Shaping a minibinder against a cupin barrel protein

A phenylalanine on a strand marks the binding site of this target, a Cupin 2 conserved barrel domain-containing protein from Roseobacteraceae. Near its ring lie several acidic side chains and a proline-bearing loop.

Target sequence: MALNLIELLTAPDGQPFLDSSDVEFRSSNNDLMGKMARMSEPTSCRHMVFIELPAGFQSTTRVPDCDQIAVVLSGRLRIVATEGAVRSVQAGEVFRLPRAETSSHTLEVVGQETVTIMVVQA

Starting binder, 65 residues: SFNFSKEALLVRREVQEFVRNNKHLSGEELYYRVSRILVRAVRKGKITEEEARVIMAEYHEAQRQ

Every structure and outcome here is computed, not measured.

At the start, the binder's second helix sets Y32, S35 and V39 against that phenylalanine, target F17, while its arginines pair with target D19 and E7. The third helix meets the target loop at P12 and D13. Each design is compared with the working design, the best so far.

Is binding predicted to be tighter or looser after S35E+V39T? Much looser. In helix 2, S35 rests against target A11 and F17, and V39 against target L9 and F17. The mutant has no reliable placement. Added charge and polarity may suit this nonpolar patch poorly, though the two effects cannot be separated.

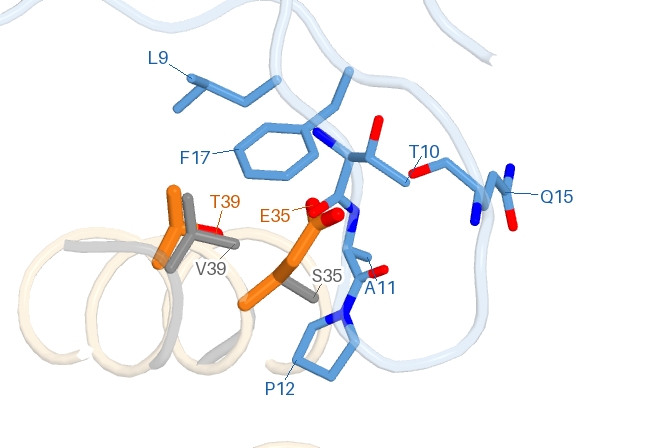
S35E+V39T is overlaid on the earlier pose near target L9, A11 and F17, with old side chains gray, new ones orange and target residues blue. Throughout, dashed lines are the polar contacts of just the one model drawn; only those that persist from model to model count as bonds in the text.

Does L38I+V39A favour or disfavour binding? It strongly disfavours predicted binding. Binder L38 touches target P12 and V39 covers target L9 and F17, but afterwards no dependable pose emerges. Rebranching one side chain and shortening the next could leave gaps in the packing.

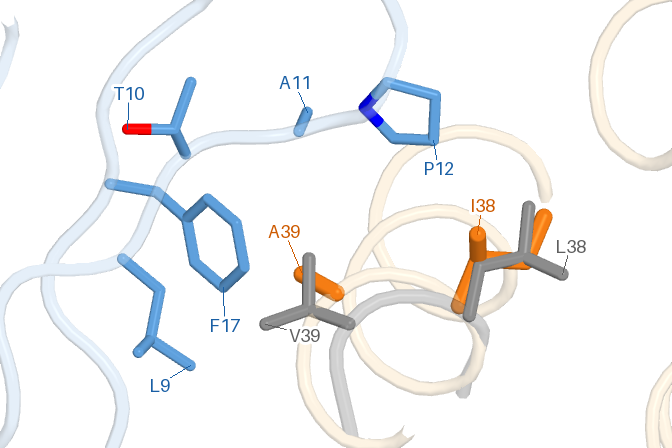
L38I+V39A is shown with target L9, P12 and F17.

True or false: would E49D favour binding? False; predicted binding is about the same. Neither acid makes steady contact with the target from this helix 3 position, and the mutation is set aside.

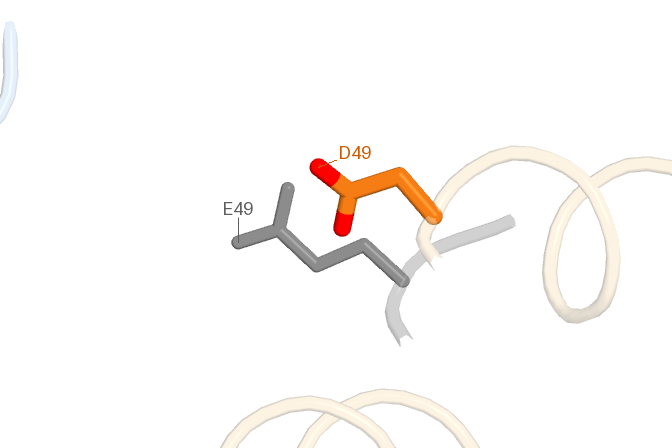
E49D is shown with no target residue close enough to draw.

Gain, loss or no change from V39H+R40V+H60E? A large predicted loss. Besides V39's packing, the working design has R40 forming a salt bridge with target D19 and a hydrogen bond to the target S20 backbone, and H60 bonding to target D13. The new pose is uncertain. Valine cannot replace the salt bridge, and glutamate might repel D13.

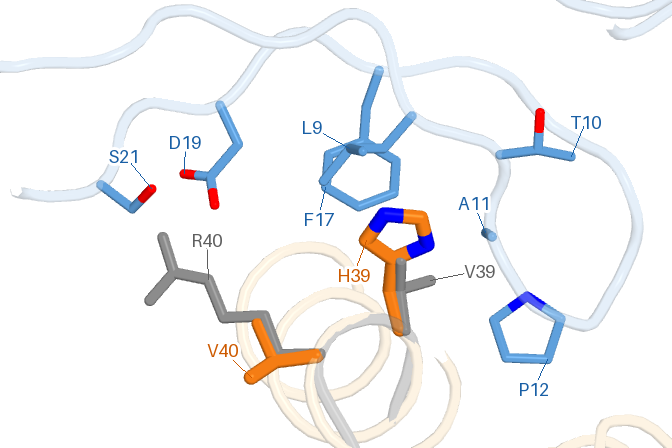
V39H and R40V are overlaid on the earlier pose near target L9, F17 and D19.

Does H60N strengthen or weaken the modelled complex? It does neither, so H60 stays. The hydrogen bond to target D13 dwindles to a glancing contact, and binder V39 leaves target F17. Neither contact seems essential in this setting.

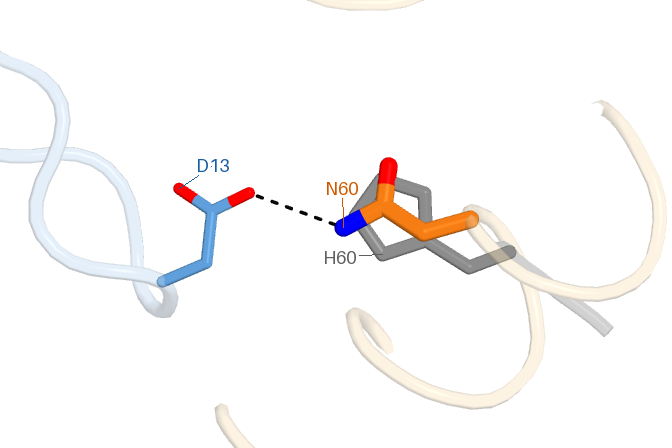
H60N is shown beside target D13.

Tighter or looser binding after Y32V+R36E? Looser, by prediction. Binder Y32 lies against target F17 and R36 pairs with target D19, whereas the mutant cannot be placed with confidence. Losing the ring, facing an acid with another acid, or both could be responsible.

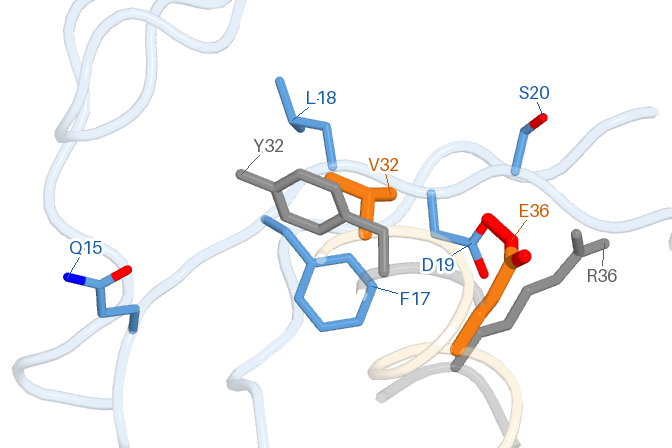
Y32V+R36E is shown with target F17, L18 and D19.

Is binding favoured or disfavoured by Y31A+Y32W+L38V? It is heavily disfavoured in the prediction. Binder Y31 hydrogen-bonds to target D13 and leans on Q15, while binder Y32 and L38 meet target F17 and P12. No clear pose remains. Alanine cannot supply that bond, but the other size changes may matter too.

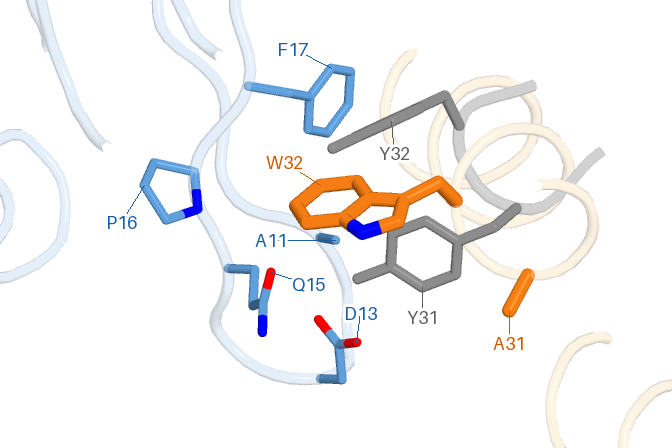
Y31A and Y32W are shown with target D13, Q15 and F17.

True or false: would Y31H+E49D favour binding? True; predicted binding improves, and both mutations enter the working design. Binder H31 keeps tyrosine's contacts with target D13 and Q15 and adds a hydrogen bond to Q15, although binder V39 slips off target L9. D49 still has no steady contact and was neutral alone, so histidine probably deserves the credit. Its compact ring can both donate and accept hydrogen bonds, which may suit this polar pair.

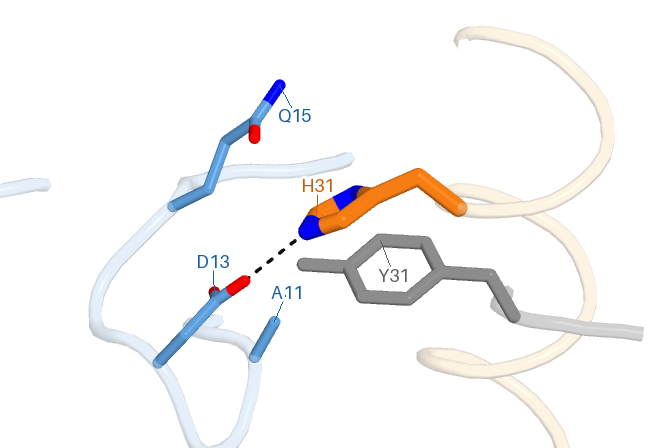
Y31H is shown with target A11, D13 and Q15.

Gain, loss or no change from Y32W+A52M? A large computed loss, with no trustworthy pose. Binder Y32 adjoins target F17, and A52 in helix 3 adjoins target P12. Both replacements are bigger, so crowding is plausible. Y32W has now appeared in two poor designs, though never alone.

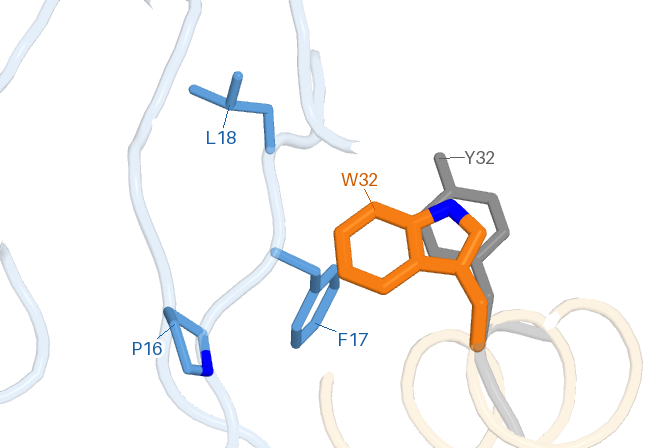
Y32W is overlaid on the earlier pose near target P16, F17 and L18.

Does R36K+M56V strengthen or weaken the complex? It greatly weakens the modelled complex, leaving its arrangement unresolved. Beforehand, R36 pairs with target D19 and M56 lies across target P12 and D13. Lysine keeps the charge but lacks arginine's broad bonding group, and valine lacks methionine's reach; either could matter.

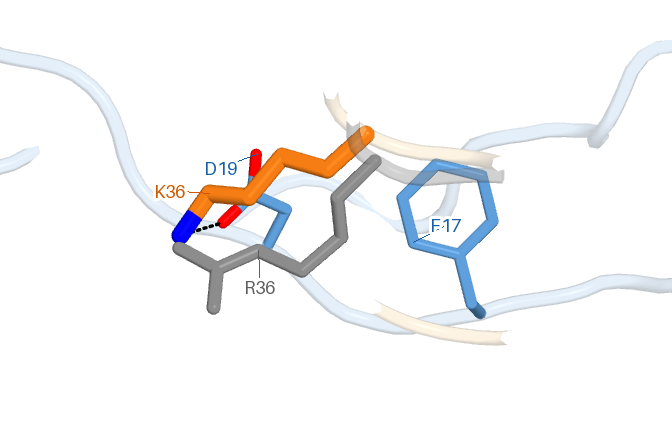
R36K is shown with target F17 and D19.

Tighter or looser binding after S35A? Tighter, as predicted, and A35 joins the working design. Alanine touches target A11 and F17 just as serine does, while binder H31 loses its packing against target D13. These contacts do not explain the gain. Possibly this nonpolar spot prefers a small side chain with no hydroxyl to bury.

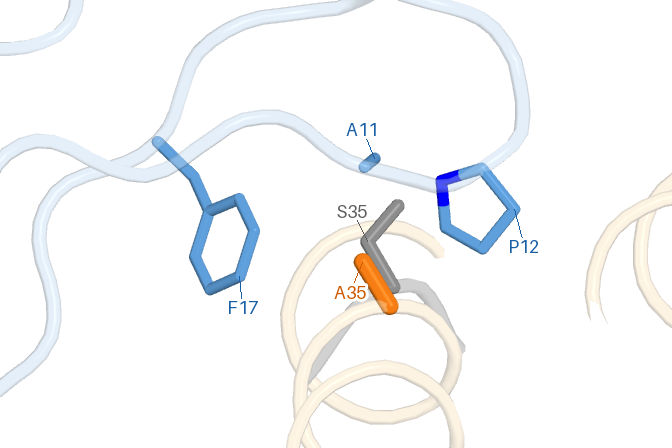
S35A is shown with target A11, P12 and F17.

Does V19A+Y32T+L38I favour or disfavour binding? It favours predicted binding, and all three mutations are carried forward. Binder position 19, in helix 1, has no steady target contact either way. Y32 has been touching target F17 and hydrogen-bonding to target D19, whereas T32 only grazes F17 and L18. Likewise, I38 only brushes target P12.

The surrounding contacts shift. Binder R36 now lies against target F17, and binder E28 meets target E83 despite their like charges. Binder A35 leaves target A11, A52 leaves target P12, and R40 loses its bond to the target S20 backbone. The helix may be settling differently, but no single mutation can be credited.

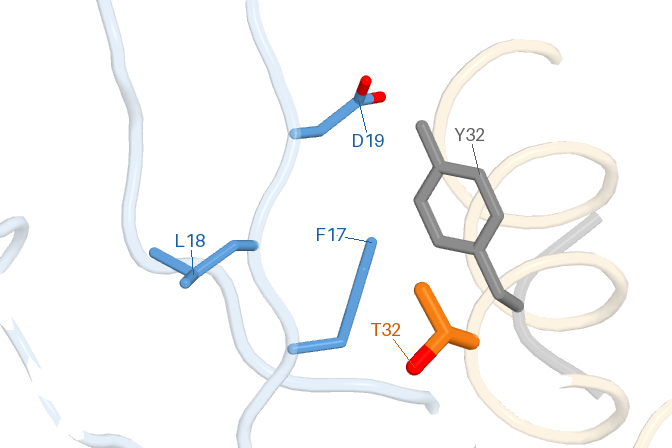
Y32T is shown with target F17, L18 and D19.

True or false: would M56Y favour binding? False; it is predicted to disfavour binding sharply. Tyrosine keeps methionine's contacts with target P12 and D13 and reaches A11, while binder T32, A35 and I38 regain packing. However, binder H31 loses its hydrogen bond to target D13, and E28 parts from target E83. The rigid ring may disturb the fit around the loop despite the added packing.

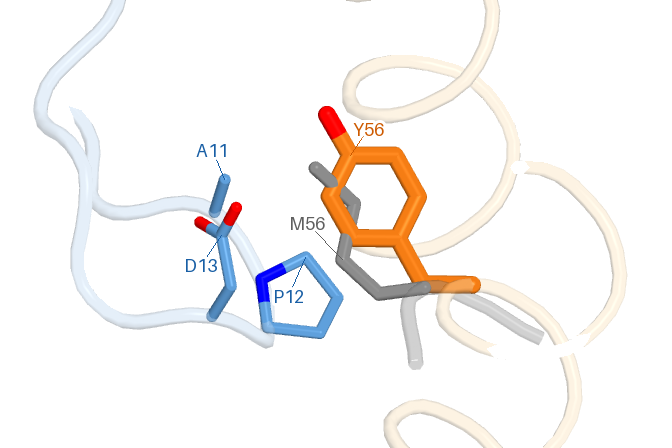
M56Y is shown with target A11, P12 and D13.

Gain, loss or no change from T32I+A52V+H60L? A large predicted loss, without a reliable pose. Binder T32 and A52 only skim target F17 and P12, and H60 bonds to target D13. Since H60N gave up that bond harmlessly, added bulk or a greasy leucine beside the acid seems a likelier cause.

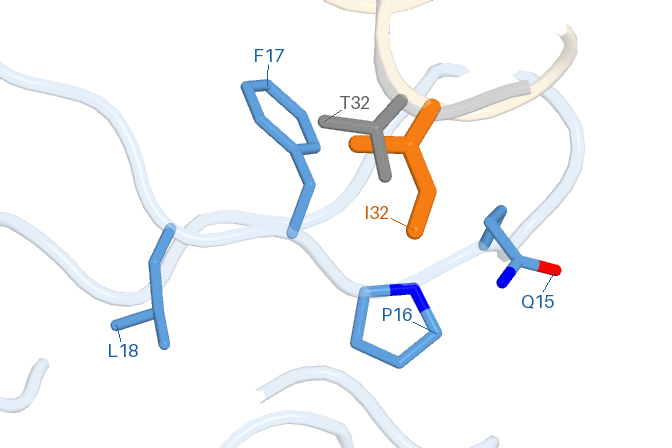
T32I is shown with target Q15, F17 and L18.

Does K6E+H31R+A35L strengthen or weaken the complex? It weakens the predicted complex severely, and the binder's placement becomes unclear. K6 in helix 1 has no steady contact, but H31 fits against target D13 and Q15, and A35 against target F17. Longer side chains may overfill those two spots.

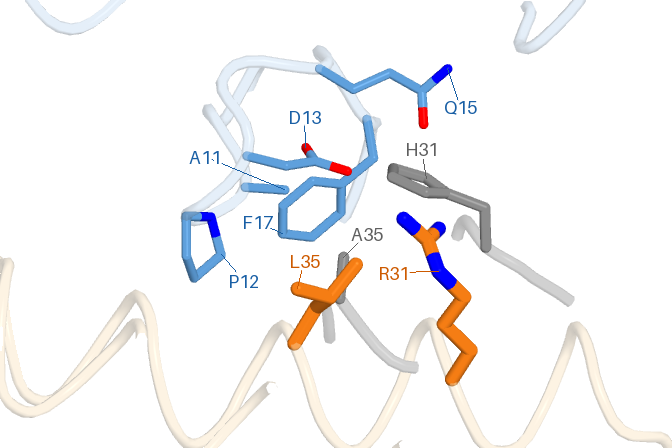
H31R and A35L are shown with target D13, Q15 and F17.

Tighter or looser binding after H31E+R36E+R43Y? Far looser, as modelled, with no settled pose. In the working design, H31 bonds to target D13, R36 pairs with target D19, and R43 pairs with target E7 while touching L9. Removing two positive charges and adding two negative ones probably conflicts with this acidic surface.

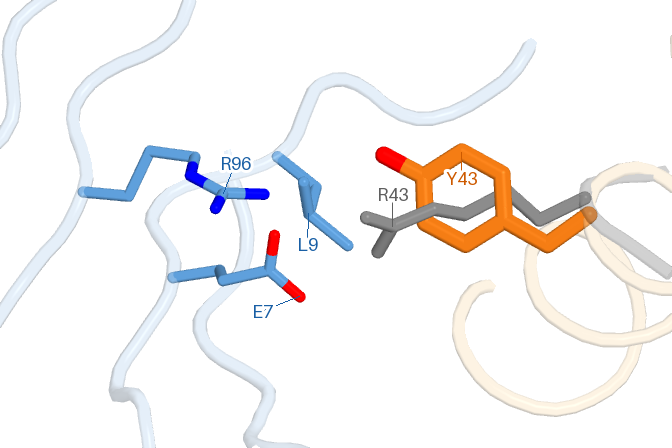
R43Y is overlaid on the earlier pose near target E7, L9 and R96.

Does R36E alone favour or disfavour binding? It strongly disfavours computed binding. Arginine lies against target F17, hydrogen-bonds to the target L18 backbone and forms a salt bridge with target D19. Glutamate keeps only the F17 packing and puts a negative charge near D19. This reversal may also have hurt the earlier designs containing it.

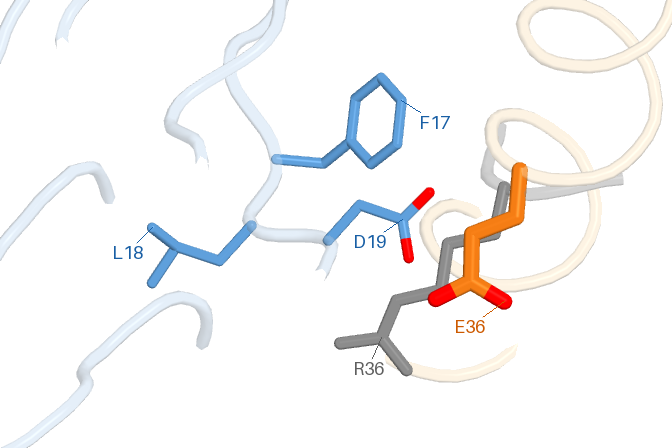
R36E is shown with target F17, L18 and D19.

The best design overall carries V19A+Y31H+Y32T+S35A+L38I+E49D. It is predicted to bind far better than the start, with a confidently modelled interface.

Final sequence: SFNFSKEALLVRREVQEFARNNKHLSGEELHTRVARIIVRAVRKGKITDEEARVIMAEYHEAQRQ

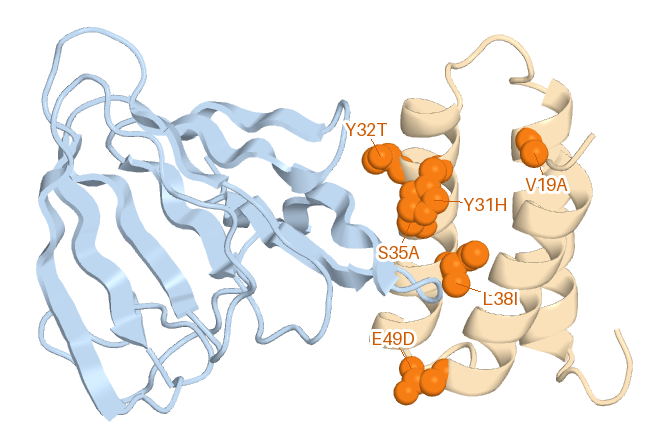
The final complex shows the target in pale blue and the binder in pale orange, with side chains that differ from the start as orange spheres.

The predictions favour a binder whose second helix answers the target's acids with positive charge. Arginine at 36, facing target D19, has the clearest support. Binder R40 and R43 pair with target D19 and E7, though neither is changed alone. Histidine is favoured at 31 beside target D13 and Q15, and alanine at 35 against target F17, with valine retained at 39. Binder T32 and I38 are supported only as a group with A19.

In helix 3, flexible methionine at 56 is preferred over tyrosine against target P12 and D13, while position 60 accepts histidine or asparagine. The predictions argue against an acid facing target D19 and, less certainly because those mutations come in groups, against bulky side chains at binder positions 35 and 52 or polar ones at 39.